Student: The target is the CYTH domain-containing protein from Spirosoma utsteinense.

Target sequence: MTAYEIESKIELDQDDFNLLLKHATICKSTKQLNVYYDSHGELSCSAATFRVRFILEDNPVITLKLPISYEGGTRKSLEIEHQISLNVSKKIKQEINVKEDLPEEFSLQLERLGIDQLKRIGWMRNNRWVVKLTENLTIELDEVHLPNGNIFFEAEIESCHTAEHLLAINHISQIAKSARPSLISKYERFLHALKPE

Starting minibinder: MKKITDEELESEVARLLSLFARFFGRQSDDDDDDDSSELRDELWDAMVRVFEAYFDYDDEEDSELGREAEDVFFDVLLDFRERR

In silico complex, binder last:
Amino acid sequence: MTAYEIESKIELDQDDFNLLLKHATICKSTKQLNVYYDSHGELSCSAATFRVRFILEDNPVITLKLPISYEGGTRKSLEIEHQISLNVSKKIKQEINVKEDLPEEFSLQLERLGIDQLKRIGWMRNNRWVVKLTENLTIELDEVHLPNGNIFFEAEIESCHTAEHLLAINHISQIAKSARPSLISKYERFLHALKPE
Amino acid sequence: MKKITDEELESEVARLLSLFARFFGRQSDDDDDDDSSELRDELWDAMVRVFEAYFDYDDEEDSELGREAEDVFFDVLLDFRERR
């Protein structure tokens, strides 16, 4: 499935993250293992992301995320996402042949970028809660465990309506004093954390 | 940095299999959802540890221990879905 994604990301301190969880109604929680791939830095150079996400209760999901713009604290991306079988995910552990191993939607986009092979570069864990802040406002709260052992906390708002982003940010800020726009992406934090320099 | 040893990888796999057996052997019914939720989280954490230990261990692409650990990770995922 290919779609535009419009999202706002809010960084939080641990105490405020926990306060948001207690204030909101929890709809769902999942533990995720996100495994990332690149082609000699070609994706990361353009801030693009390719990952396979494992969740205990569901089939793995592959995601290609291509950035489009960042304006007013809101990120717009083209996102291609597919569930894949466990047998397919076993084939693509270390290396991915773009034409042979991926659905056509992915291979077409990656080939336009000149990429025919992807290699695993690392992984990170995420604990995600989908919560309702109000009856019509749902956000994602993430506890992200980076490869270097650091943990950071983030809220994500995804909506095609600007008013919903502003409303969500306002509600979050009333509860969480530490709330601030995330200046770098979850993926950028991951990349920095890969190297133990 | 330090690579995991053969014994450490074998220990992580054994721990995962023990937790898997406890999850399905001690899950007598769905009436104890709270207890099964904690054990499920422990199982997931053990699966992630095997994944991490295997890929840290894998300096050799075709090691027998590496293939065994990989198989256990995916077999547990598959078995969990077939039993749910």

Tutor: All the structures and binding outcomes here come from computer prediction rather than measurement.

Student: In the first step, would a binder with W44E and F51I be preferred over the starting design, our initial reference?

Tutor: No, the reference is predicted to bind better. Binder W44, on helix 2, lies across target K31, Q32, L33, F54, I55 and L56, whereas glutamate keeps only K31 and L56. Further along the helix, F51 rests on target L33, V35 and W123; isoleucine keeps L33 and picks up F54, and the pose shifts. Losing broad aromatic surfaces probably hurts, though the substitutions can't be judged separately.

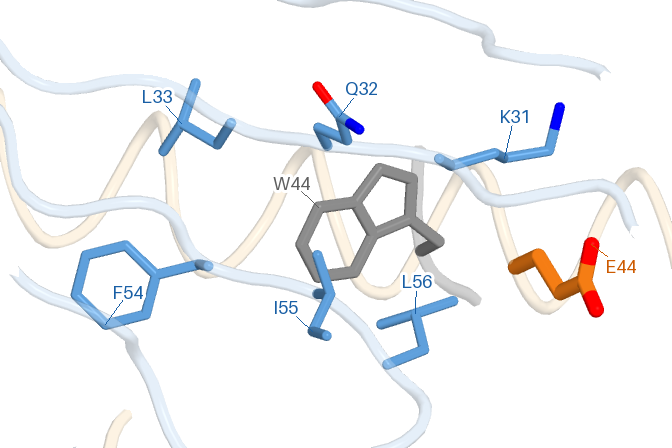
W44E beside target K31, Q32, L33 and F54 to L56, with the old side chain gray, the new one orange and target residues blue. The close-ups each come from a single predicted structure, whose polar contacts are dashed; the text goes by what most predictions agree on, which may be fewer bonds.

Student: If we built M1G with F74Y, would it beat the reference?

Tutor: Most likely, yes; it is predicted to bind better and becomes the reference. Binder position 1 makes no lasting target contact either way. On helix 3, Y74 meets target F54, S89, K90 and K93 just as phenylalanine did, and binder V48 gains target L33. A hydroxyl may suit that partly polar patch, but the contacts don't settle where the gain comes from.

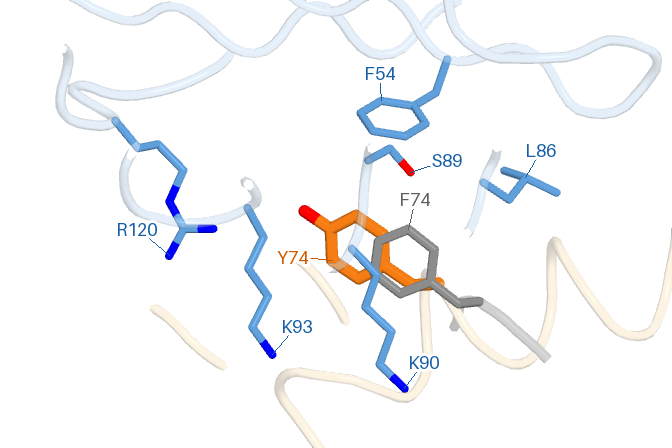
F74Y among target F54, L86, S89, K90 and K93.

Student: Does adding E52K and Y74W make a stronger or weaker binder?

Tutor: Much weaker, by prediction. Binder E52, on helix 2, hydrogen-bonds to target W123 and forms a salt bridge with R125. Lysine loses both and brings positive charge toward that arginine. The bulkier W74 reaches target L86 but gives up K93. Charge reversal, crowding or both could be responsible.

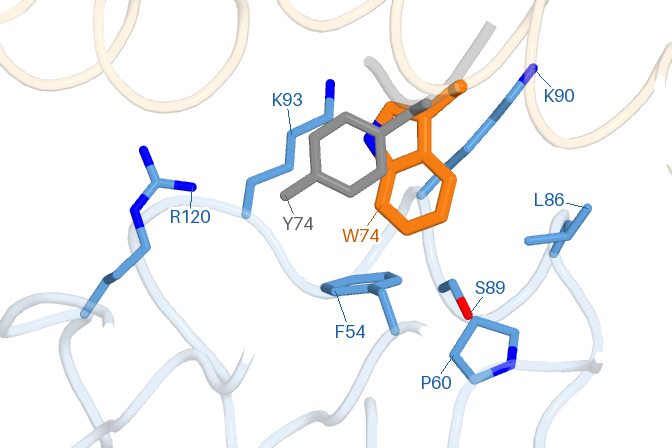
Y74W with target F54, L86, S89, K90 and K93.

Student: Does the binder attach better when Y74W is paired with E70Y?

Tutor: No, it is predicted to attach far less well. Binder E70, on helix 3, loses its salt bridge to target K93 and its hydrogen bond to Q94, leaving tyrosine bonded to the K90 backbone. W74 again trades K93 for L86. With both tryptophan variants falling sharply, I suspect that ring is too large, although it never appears alone.

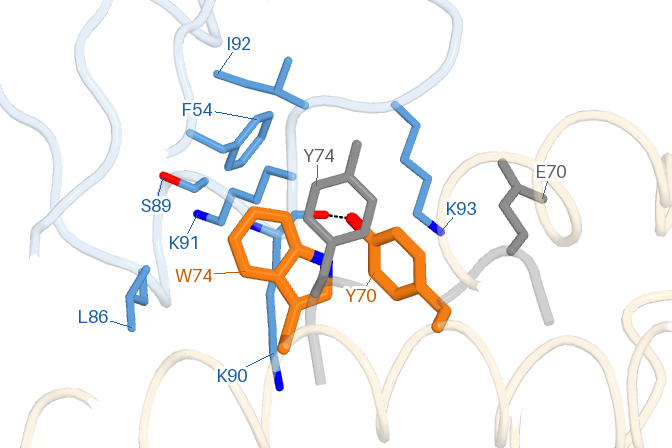
Y74W and E70Y near target F54, L86 and S89 to K93.

Student: How does predicted affinity change with D45N and L77F?

Tutor: It falls steeply. Neutral asparagine loses binder D45's salt bridge to target K31 and only grazes R125. Binder L77, on helix 3, nestles against hydrophobic target F54, L56 and L86. Phenylalanine leaves L56 for I55 and P60, suggesting that a ring sits differently in the space leucine fills.

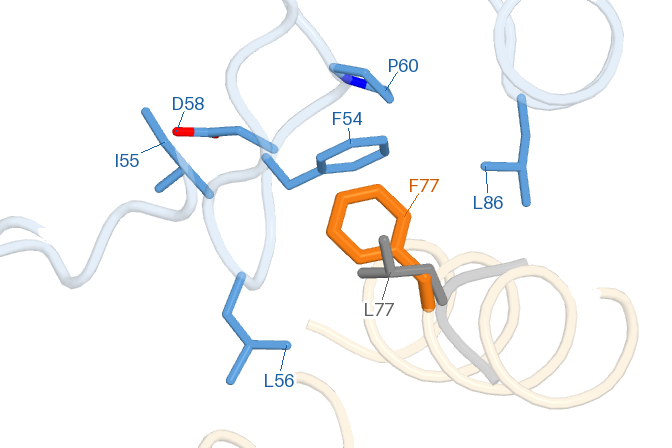
L77F among target F54, I55, L56, P60 and L86.

Student: Are M47H and F51I expected to enhance or reduce affinity?

Tutor: They are expected to reduce it greatly. Binder M47, on helix 2, leans on target L56, which the more polar histidine scarcely reaches. I51 holds target L33 but loses V35 and W123, as it did before. Phenylalanine's ring seems to span a stretch that isoleucine cannot.

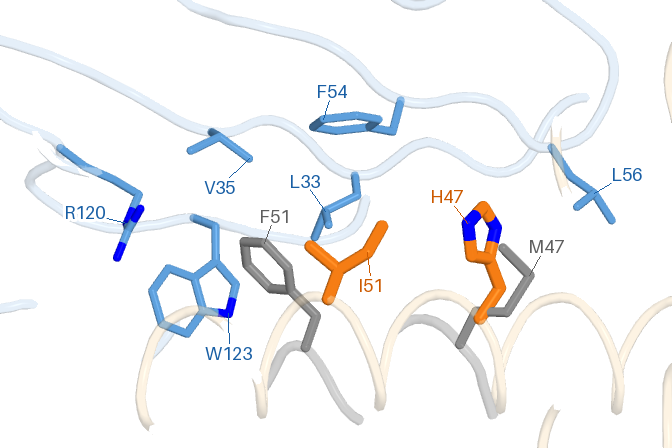
F51I and M47H with target L33, V35, L56 and W123.

Student: Would the variant with D41R and Y74H be preferred over the reference?

Tutor: No, the reference is predicted to bind far better. Binder position 41, on helix 2, still touches target K31, but now sets a positive charge beside it. H74 retains target S89 and K90 while losing F54 and K93. Histidine may be too small and polar to cover F54.

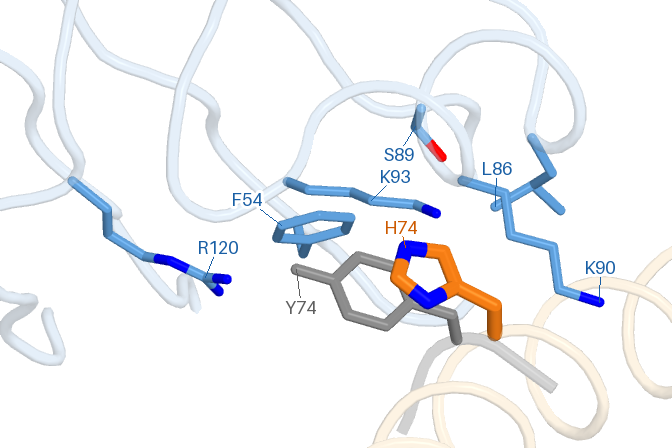
Y74H near target F54, S89, K90 and K93.

Student: Suppose we made D41E and L78V. Would that beat the reference?

Tutor: Probably not; it is predicted to fall far short. Binder E41 actually adds a salt bridge to target K31, and V78 on helix 3 still touches target L86, though binder D75 loses its bridge to target K90. These contacts hardly explain so large a drop. Valine's shorter reach and poorer fit to helices are possible causes.

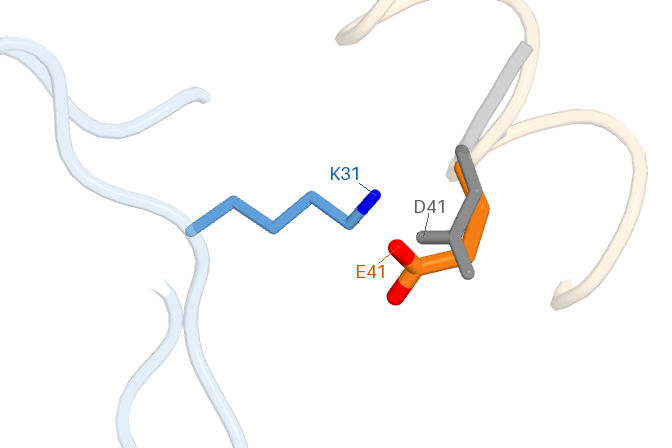
D41E beside target K31.

Student: Is the variant with F51V and L77V stronger or weaker?

Tutor: Far weaker in the prediction. Of their former target partners, binder V51 keeps only L33, losing V35 and W123, and V77 keeps only L86, losing F54 and L56. Both remain hydrophobic, so the likely trouble is too little side chain to fill the space.

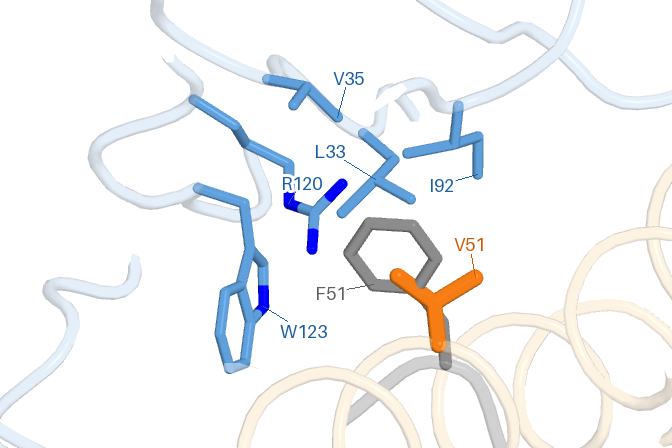
F51V with target L33, V35 and W123.

Student: After W44Y and D71Y, does the binder attach better than before?

Tutor: No, it is predicted to attach much less well, and the model cannot place it reliably, so the new contacts are unknown. The substitutions remove binder W44's broad cover of the target from K31 to L56, along with D71 on helix 3, which touched target K90 and formed a salt bridge with K93. Either loss could matter.

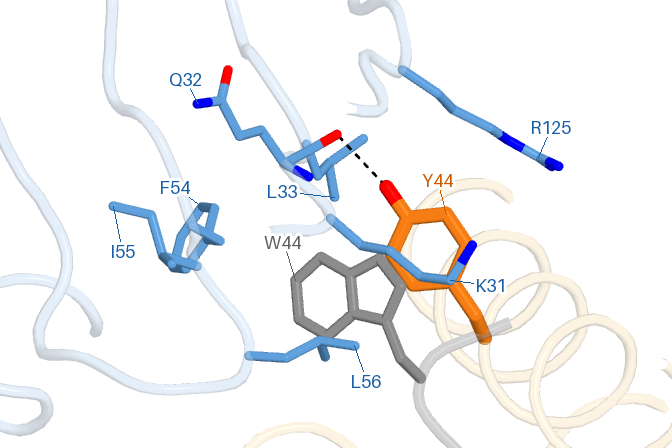
W44Y with target K31, Q32, L33 and F54 to L56.

Student: What happens to predicted affinity with F55Y and R81F?

Tutor: It falls. On helix 2, binder Y55 keeps phenylalanine's contacts with target R120 and W123 and adds a hydrogen bond to R120. On helix 3, R81 lay against target D58 and L86 and hydrogen-bonded to N59, while F81 merely touches N59. That polar, acidic loop plausibly prefers a long, positive side chain.

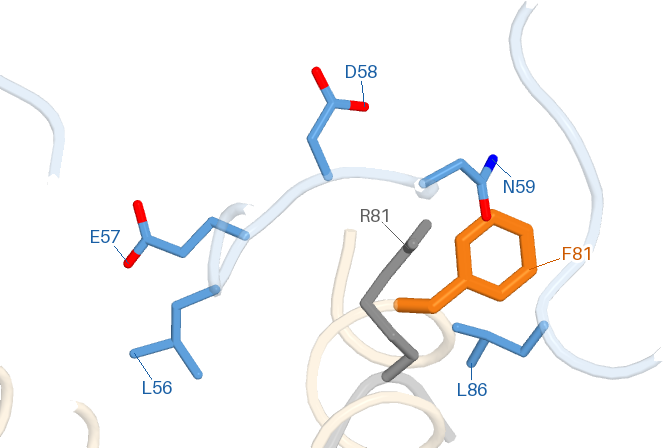
R81F beside target D58, N59 and L86.

Student: Should we expect L77I and F80H to enhance affinity or reduce it?

Tutor: Expect a large reduction. Binder I77 keeps target F54 and L86 but loses L56. F80, on the same helix, also covered L56, whereas histidine just brushes target E57. Both positions withdraw from the same leucine, which suggests that covering it matters.

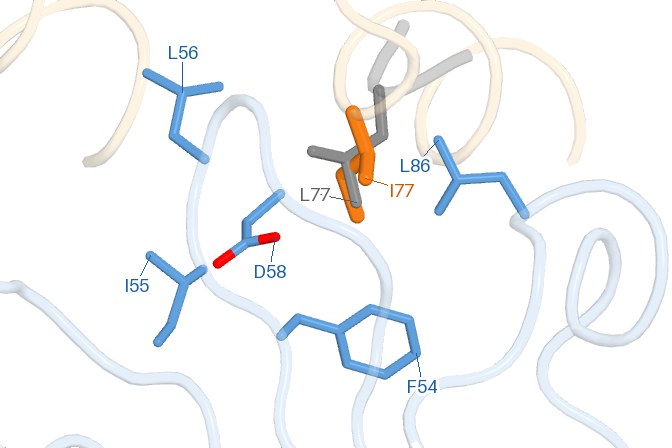
L77I with target F54, L56 and L86.

Student: Would M47L with R81K be preferred over the reference?

Tutor: No; neither is predicted to bind better, so the reference stays. Binder L47 has only a glancing contact with target L56. K81 remains against target D58 and N59, without the hydrogen bond or the L86 contact, and retaining the positive charge may be enough. Binder D45 also switches from target K31 to R125, so that particular K31 bridge looks dispensable.

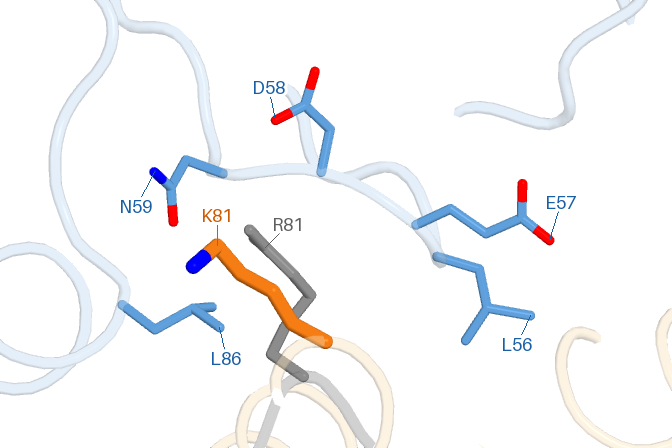
R81K next to target D58, N59 and L86.

Student: If D45A and R81L were built in, would the design beat the reference?

Tutor: Probably not; the prediction has it falling short. Binder A45 loses the salt bridge to target K31 and finds no replacement. L81 touches target D58, N59 and L86, but offers neither charge nor a side-chain hydrogen bond. Charge may be useful at either position.

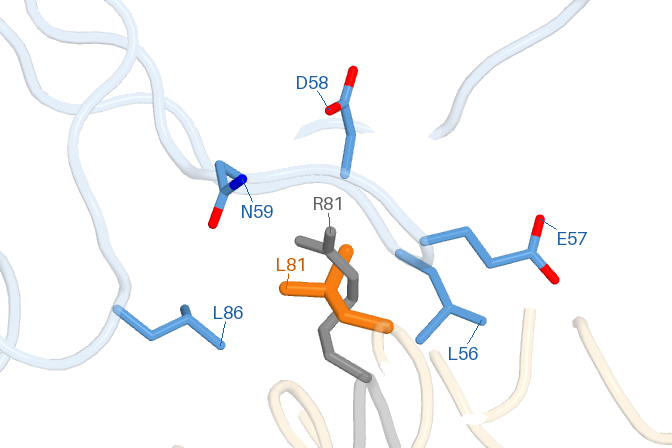
R81L against target D58, N59 and L86.

Student: Do M47R and L77Q give a stronger or weaker binder?

Tutor: A weaker one, as modelled. Binder R47 only skims target F54, I55 and L56. Q77 hydrogen-bonds to the backbone of target L56 and D58 and keeps L86, but no longer nestles against F54 and L56. The new bonds apparently don't repay the lost hydrophobic contact.

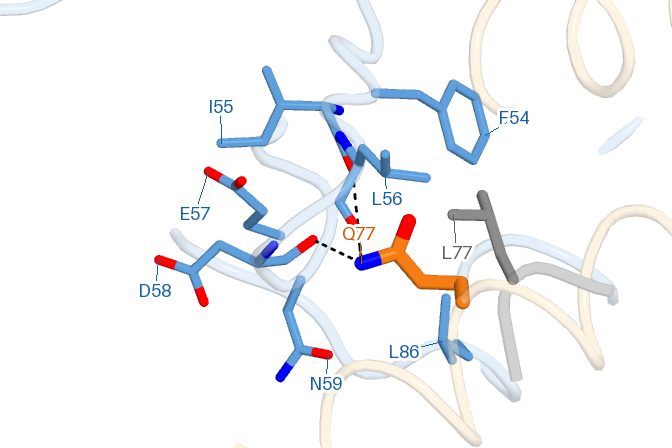
L77Q among target F54, L56, D58 and L86.

Student: With F55V and F80M, does the binder attach better?

Tutor: Yes, it is predicted to attach better, and this becomes the reference. Binder V55 still meets target R120 and W123, so a ring seems unnecessary there. Flexible M80 keeps target L56 and adds E57. Elsewhere, binder D41 gains a salt bridge to target K31, D45 switches to R125, and W44 releases F54 and I55. The interface seems to resettle, and neither substitution can take sole credit.

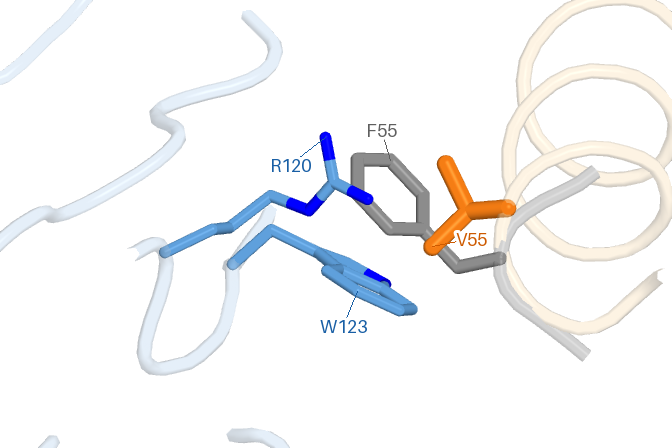
F55V beside target R120 and W123, with the old binder laid onto the new pose.

Student: How does predicted affinity respond to E70D and M80Y?

Tutor: It drops. The shorter binder D70 preserves the salt bridge to target K93, while Y80 keeps target L56 but loses E57. Binder W44 regains target F54 and I55, and D41 loses its bridge to K31, so the ring may partly undo the resettling.

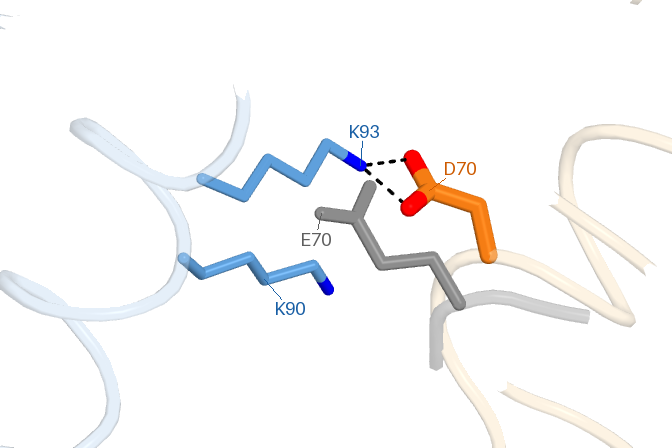
E70D near target K90 and K93.

Student: Are E52I and M80Y expected to be enhancing or reducing?

Tutor: They are expected to be strongly reducing. Binder I52 still touches target W123 but cannot hydrogen-bond to it. Y80 meets both target L56 and E57 this time, so losing E57 cannot explain both tyrosine variants. Binder D41 and D45 lose their bridges to target K31 and R125. The steeper fall hints that E52's polar end matters.

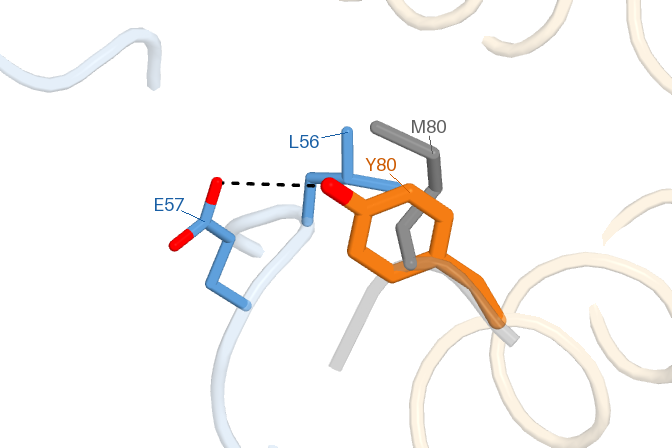
M80Y beside target L56 and E57.

Student: Which design comes out best overall?

Tutor: The one carrying M1G, F74Y, F55V and F80M. It is predicted to bind far better than the start, with a confidently modelled interface in which binder Y74 also touches target L86 and hydrogen-bonds to the S89 backbone.

Final sequence: GKKITDEELESEVARLLSLFARFFGRQSDDDDDDDSSELRDELWDAMVRVFEAYVDYDDEEDSELGREAEDVFYDVLLDMRERR

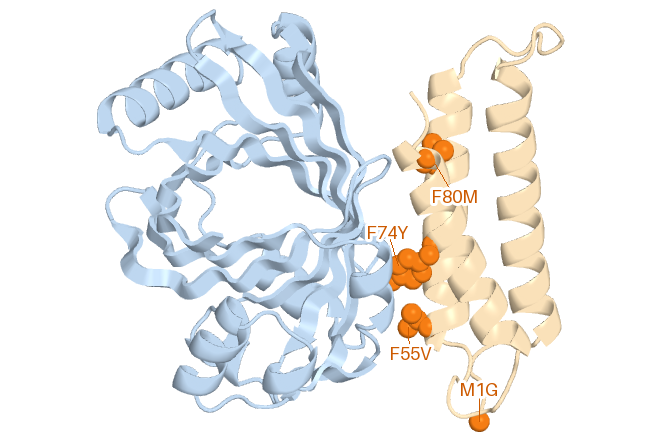
The final complex, with the target pale blue, the binder pale orange and the side chains that differ from the start as orange spheres.

Student: What does this target want from a binder?

Tutor: Because substitutions came in pairs, each preference is an inference. The predictions favor well-fitted hydrophobic side chains on two helices. On helix 2, they favor tryptophan at 44 over target K31 to L33 and L56, and phenylalanine at 51 across L33, V35 and W123. Valine suffices at 55, and methionine or leucine at 47. On helix 3, they favor tyrosine at 74 between target F54 and K90, leucine at 77 and 78 against L86, and methionine at 80 over L56.

Around that core, they favor acidic binder residues at 41, 45, 70 and 71 facing the target's lysines and R125, glutamate at 52 by W123, and arginine or lysine at 81 by D58. They disfavor shrinking 44 or 51, tryptophan or histidine at 74, histidine or tyrosine at 80, positive charge at 41 or 52, and every replacement tried for L77. An extra hydrogen bond or salt bridge is no guarantee of better predicted binding.